Designing a minibinder against FliT

How does a small protein hold on to helices whose greasy side chains lie among charged ones? Covering nonpolar surface is favorable, but burying a charge without a partner is costly. That is the problem posed by this site on the flagellar protein FliT from Candidatus Caldatribacterium.

Target sequence: MGREPLELLEELLKVTLEMHGEVLAGSLDRLPEYLTARQHLIDALGPLLQELGDADRSQALALLREIVEKDEEVRHWVEELLKRELTSLKEGQRTVQAMRAFRENLGGSASSRFIESEG

Starting binder, 63 residues: MSEEEMKKAQKKFEKLLKVLNILYRIHELYFYFSGDGEDEEQVKKVKEALEEAEKELEELLED

Computed backbone of the complex, before any changes:
């Protein structure tokens, strides 16, 4: 029923605005669900956009531009979080590697590798 | 940072990677429909960030 491209784009924008509002309020809990719903709409839109007449093209572009602008704000926030998590992982990895190397020095010849326990 | 905290961070990192990949697909749709060079730059940035993050995670898991 709502398979016309402009209607699907308006629904995509509606979901995008809801996602954006929750992200700005500090909530990421539902972000994957919003993105999955949007992917579903995008999959439906792909073939329909090819059938779009010239009269509707400028409105479709305006809707997509607004969607991308809101997505850009969400993406920036997600990328900042991802950078923070990566930094934490790298620092944690250095600590674990240093502790492991320190233990191996104290443990002496841990290279005995009991793979030859003669089973 | 403890190994327990590292595992929680890794799990969150993996979730964020999946989110970023889905966001990339939306930018890809706009790029193909519009031909907008500015959006092409954004798609490229997201793709590079995703590839770099995946590579860093793989290195952590290998070590």
């Amino acid at each position: 029923m709502g398979r016309e491209p402009l209607e699907l784009l308006e629904e995509l924008l509606k979901v995008t605005l809801e996602m954006h509002g929750e992200v700005l309020a500090g909530s990421l809990d539902r972000l994957p669900e919003y993105l999955t719903a949007r992917q579903h709409l995008i999959d439906a839109l792909g073939p329909l956009l090819q059938e779009l007449g010239d009269a509707d093209r400028s409105q479709a572009l305006a809707l997509l531009r607004e969607i991308v602008e809101k997505d850009e704000e969400v993406r920036h926030w997600v990328e900042e979080l991802l950078k923070r998590e990566l930094t934490s992982l790298k620092e944690g990895q250095r600590t674990v590697q240093a502790m492991r190397a320190f233990r191996e020095n104290l443990g002496g010849s841990a290279s005995s590798r009991f793979i030859e326990s003669e089973g | 940072m403890s190994e327990e905290e590292m595992k929680k961070a890794q799990k969150k990192f993996e979730k964020l990677l999946k989110v970023l990949n889905i966001l990339y697909r939306i930018h890809e749709l706009y790029f193909y429909f519009s031909g907008d060079g500015e959006d092409e730059e954004q798609v490229k940035k997201v793709k590079e960030a995703l590839e770099e993050a995946e590579k860093e995670l793989e290195e952590l898991l290998e070590d």

All structures here, and all judgments of whether a change helps or harms binding, come from computation rather than measurement. Each variant alters the binder and is compared with the incumbent, the best design so far.

What does S34Q do in the binder's first helix? It is predicted to weaken binding. Neither this variant nor the starting design can be placed reliably on the target, so the result is uncertain and contacts cannot explain it.

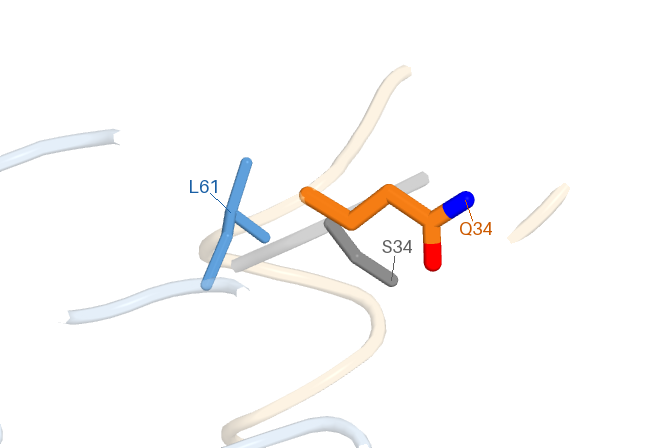
S34Q near target Leu61, with the old side chain in gray, the new one in orange and the target in blue. Here and below, any dashes link polar atoms that lie close in one sampled model; the text follows the consensus of the predictions, so the two can differ.

How does R25T fare in the same helix? It scores below the starting design, which remains the incumbent. A positive charge is removed, but with both placements uncertain, no reason can be assigned.

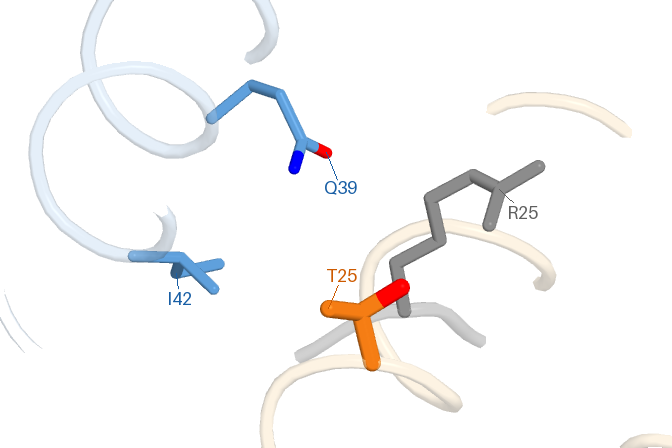
R25T with target Gln39 and Ile42.

What happens when I22S and F33L come together? The modelled interface improves greatly, and both are carried forward. A credible binding arrangement appears: binder Ser22 hydrogen-bonds to target Arg38, including through the backbone. Binder Leu33 rests against target Arg57, Ala60, Leu61 and Leu64, with a backbone hydrogen bond to Arg57. Either change, or both, could be responsible.

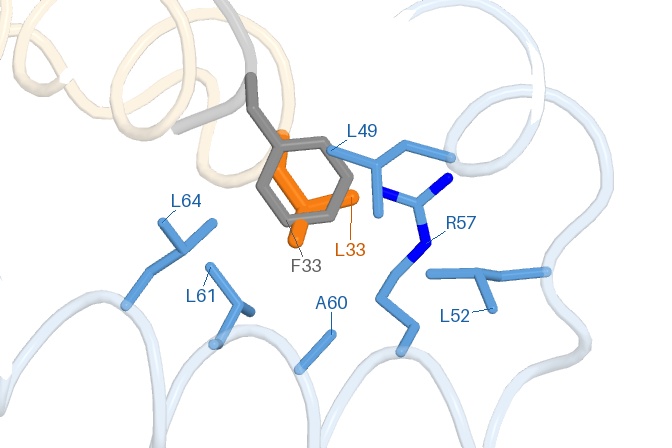
F33L with target Arg57, Ala60, Leu61 and Leu64.

What is the effect of L16G with L33S? The variant scores about level with the incumbent and is not adopted. Binder Leu16 lay against target Leu28, Val78, Leu81 and Leu82, whereas glycine only grazes Val78 and Leu82. Binder Ser33 likewise keeps only faint contacts. New packing elsewhere, such as binder Leu29 on target Leu64, may compensate, but the tolerance is largely unexplained.

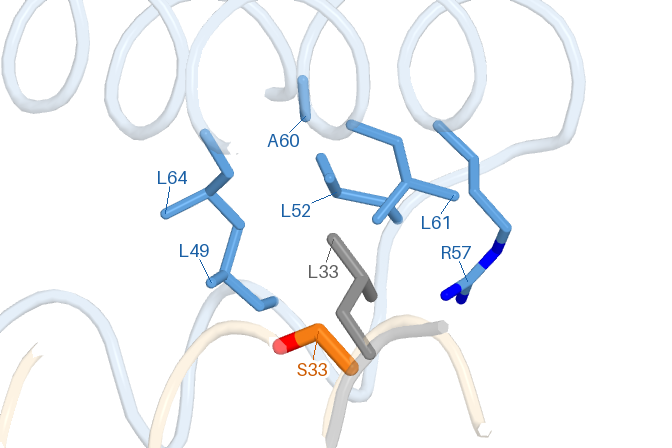
L33S with target Leu49, Arg57, Leu61 and Leu64.

Does the extra carbon of V19I matter? It is predicted to strengthen binding, and Ile19 joins the incumbent. Like the valine, it touches target Leu31 and Val78, though contact with Leu35 disappears and binder Leu16 leaves target Leu28. Isoleucine may fill this nonpolar patch better, but the contacts alone do not show why it gains.

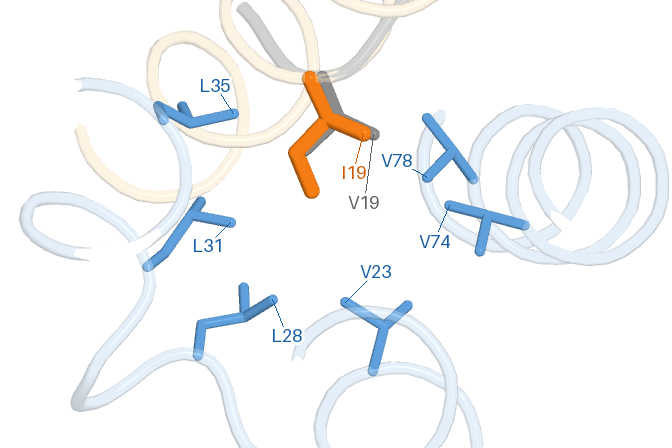
V19I with target Leu31, Leu35 and Val78.

What follows from L16W? The modelled interface deteriorates sharply. Tryptophan keeps the leucine's contacts with target Val78, Leu81 and Leu82 and adds Leu28 and Glu85, while binder Leu20 loses target Leu82. The bulky ring may disturb neighboring packing, so touching more residues need not mean fitting better.

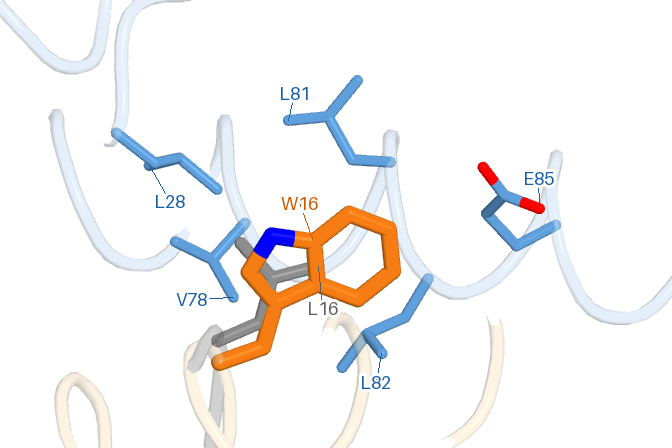
L16W with target Leu28, Val78, Leu81, Leu82 and Glu85.

How do L23E and Y30F perform together? They are predicted to destabilize the complex severely. Binder Leu23 lay against target Asp71, Val74 and Arg75. Glutamate hydrogen-bonds to the Arg75 backbone, but loses Val74 and brings negative charge close to Asp71. Binder Phe30 keeps the tyrosine's neighbors, target Leu61, Leu64, Arg65 and Val68. Repulsion is a plausible cause, though the missing hydroxyl cannot be excluded.

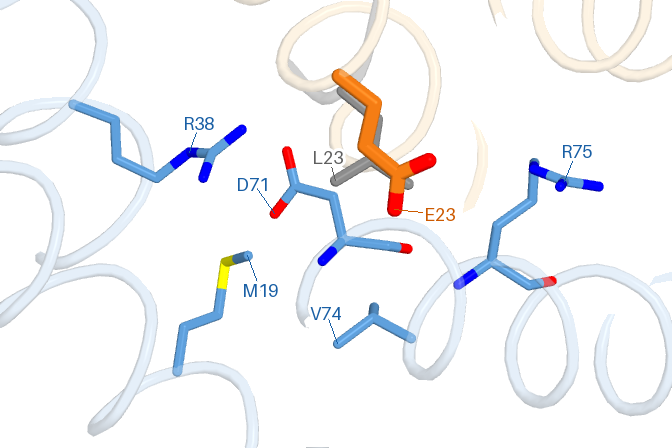
L23E with target Asp71, Val74 and Arg75.

What about two smaller side chains, L16V and L60V? This variant scores far below the incumbent. Binder Val16 reaches the same target residues as leucine. In the binder's second helix, Val60 keeps target Leu89 but loses Lys90 and Gln93, including a backbone hydrogen bond. Lost packing may contribute, as may valine's modest helix propensity.

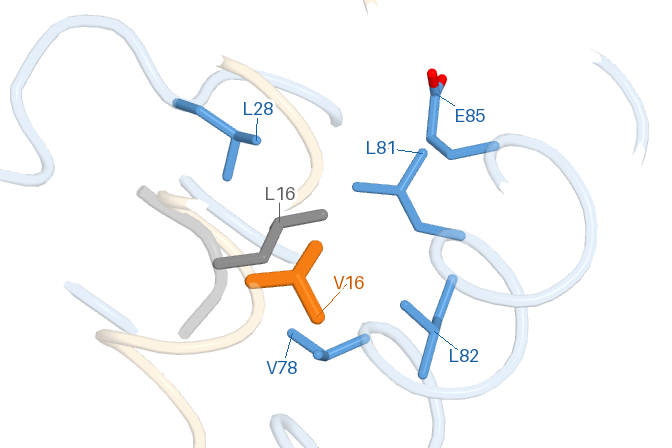
L16V with target Val78, Leu81 and Leu82.

Where does I19E with Y30F lead? Predicted binding weakens greatly, and the binder no longer has a dependable placement. Binder Ile19 sat against target Leu31 and Val78, which would offer a carboxylate no partner. That suggests a cause, although Y30F is again untested alone.

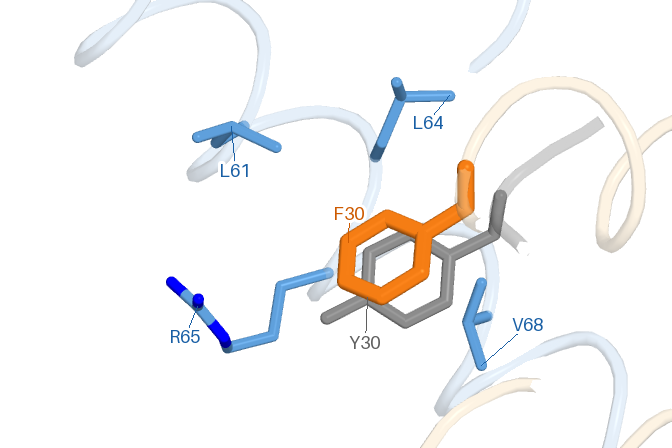
Y30F with target Leu61, Leu64, Arg65 and Val68.

How does the complex respond to S22P and Y30W? It is predicted to be strongly destabilized, with the binder's position uncertain. Proline lacks the hydroxyl that binder Ser22 could offer target Arg38, and it tends to disrupt helices. Tryptophan may also crowd the target surface around Leu64 and Val68 that binder Tyr30 covered.

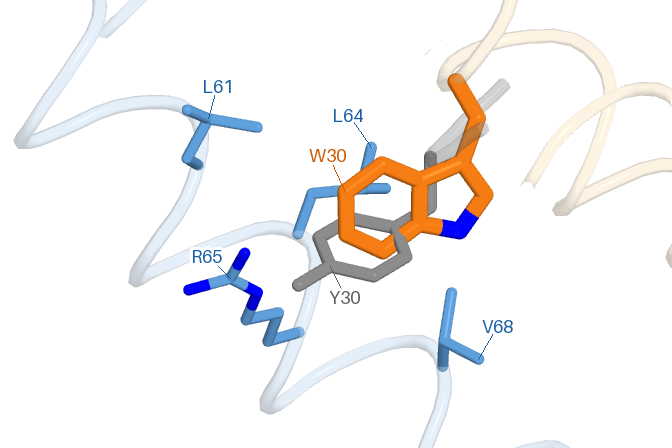
Y30W with target Leu61, Leu64, Arg65 and Val68.

What comes of F13M with L16N? The modelled interface becomes much worse. Binder Met13 keeps the phenylalanine's contacts with target Leu82, Glu85 and Leu86. Binder Asn16 loses target Leu81 and sets a polar amide against Val78 and Leu82, while binder Lys12 loses its salt bridge to target Glu85. These could all contribute, but the two changes cannot be separated.

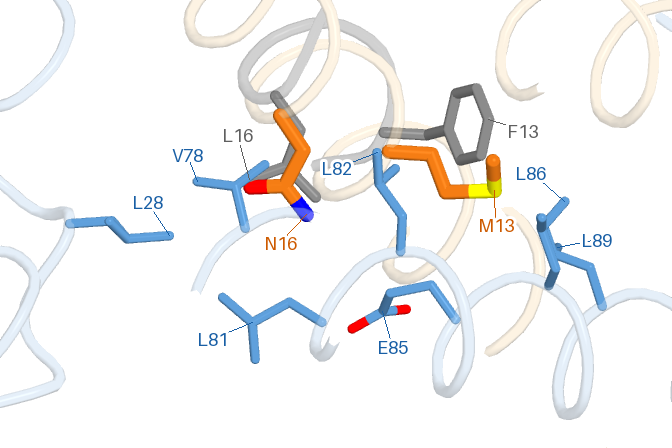
L16N and F13M with target Val78, Leu81, Leu82, Glu85 and Leu86.

How do I26V and E56R compare with the incumbent? They score far below it. Binder Ile26 spanned target Leu12, Arg38, Ile42 and Ile67, of which valine retains only Ile42. Binder Arg56 touches target Leu86 just as glutamate did. The emptied space at position 26 is a likely cost, though the charge reversal may matter too.

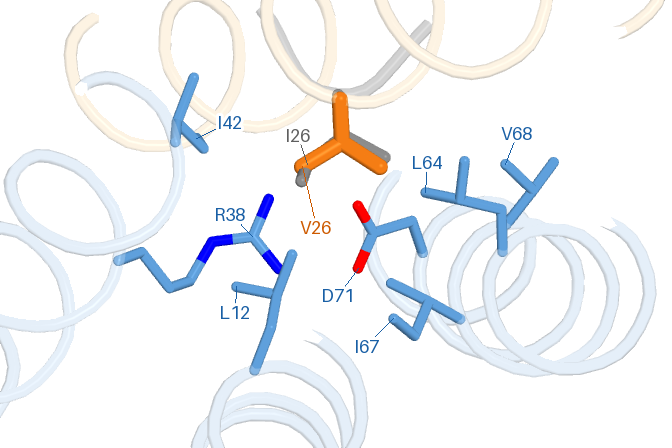
I26V with target Leu12, Arg38, Ile42 and Ile67.

What do M1F and L16K bring? Together they are predicted to weaken binding greatly. At the binder's tip, Phe1 adds target Ser88 to the methionine's contact with Gly92. Binder Lys16 keeps the leucine's neighbors, reaches target Leu28 and forms a salt bridge with Glu85. The added contacts do not explain the loss, but holding a charge among nonpolar residues may cost more than the bridge repays.

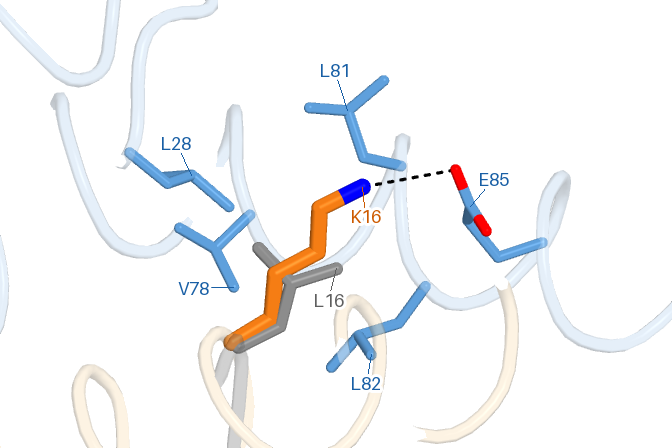
L16K with target Leu28, Val78, Leu81, Leu82 and Glu85.

What does L29E do by itself? The modelled interface deteriorates steeply. Binder Leu29 nestled against target Leu45 and Leu49, whereas glutamate merely brushes Ile42, Gly46, Leu49 and Leu64. Binder Tyr32 also loses its hydrogen bond to target Gln50. This greasy patch appears poorly suited to a charge.

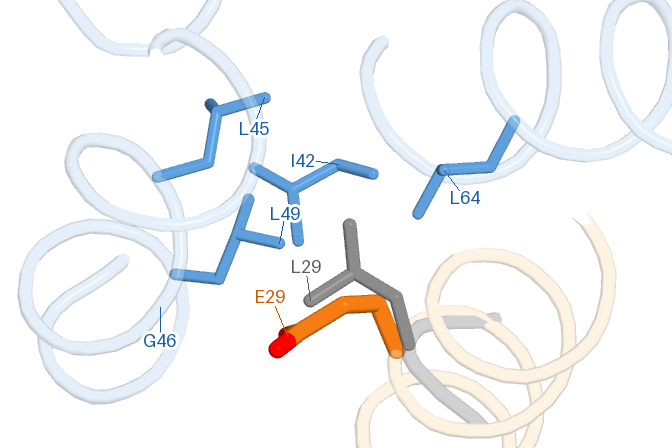
L29E with target Ile42, Leu45, Gly46, Leu49 and Leu64.

And L16E by itself? It is predicted to destabilize the complex greatly. Glutamate still meets target Val78, Leu81 and Leu82, but its charge lies near target Glu85. Repulsion may add to the price of burying a polar group, although the poor showing of the lysine variant suggests that the sign of the charge is not the whole story.

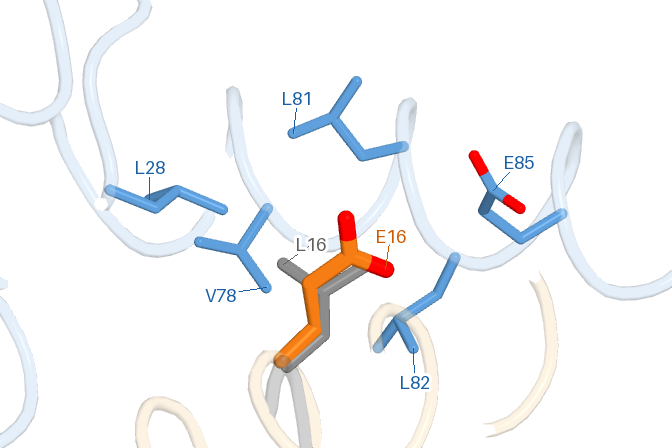
L16E with target Val78, Leu81, Leu82 and Glu85.

What results from two added hydroxyls, A9S and F13Y? The pair is predicted to strengthen binding and enters the incumbent. Binder Ser9 keeps the alanine's contact with target Leu89 and gains a hydrogen bond to Glu85. Binder Tyr13 retains target Leu82, Glu85 and Leu86 and adds Leu89. Elsewhere, binder Gln42 gains a hydrogen bond to target Glu72, while binder Leu20 loses some packing. Neither change can be credited alone.

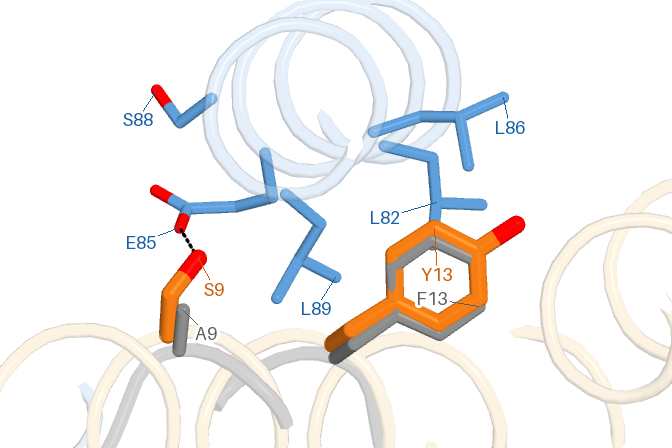
F13Y and A9S with target Leu82, Glu85, Leu86 and Leu89.

How does L23I fare alongside L60V? Predicted binding is essentially unchanged, and the incumbent stays. Binder Ile23 preserves the leucine's contacts with target Asp71, Val74 and Arg75, while binder Val60 keeps target Leu89 and Lys90 but gives up Gln93. Tolerance of L60V here hints that L16V drove the earlier loss, though the surrounding sequence differs.

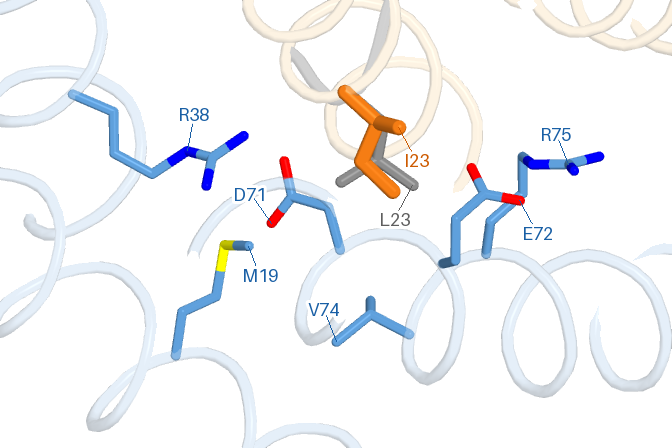
L23I with target Asp71, Val74 and Arg75.

The best design carries A9S, F13Y, V19I, I22S and F33L. It scores far above the start and has a confidently predicted interface.

Its sequence is: MSEEEMKKSQKKYEKLLKILNSLYRIHELYFYLSGDGEDEEQVKKVKEALEEAEKELEELLED

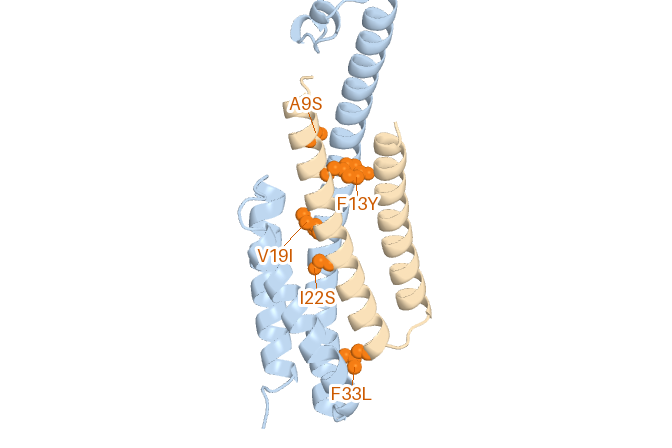
The whole final complex, with the target in pale blue, the binder in pale orange and side chains that differ from the start as orange spheres.

What, then, does FliT want from a binder? The predictions favor a long helix with aliphatic side chains facing the target's nonpolar patches: Leu16 on target Val78, Leu81 and Leu82; Ile19 on target Leu31 and Val78; leucine or isoleucine at 23 on target Val74; Ile26 on target Ile42 and Ile67; and Leu29 on target Leu45 and Leu49. Binder Tyr13, Tyr30 and Leu33 extend this surface, and Leu60 contributes from the second helix. Small hydroxyl side chains appear to suit positions 9 and 22, facing target Glu85 and Arg38, although each arrived with another change.

The predictions argue against glutamate at binder positions 16 and 29 and against tryptophan at 16. Evidence from paired changes also discourages charge at 19 and 23, proline at 22, a shorter side chain at 26, and valine, asparagine or lysine at 16. Since glycine at 16 is tolerated alongside Ser33, an ill-fitting side chain there seems to cost more than an absent one.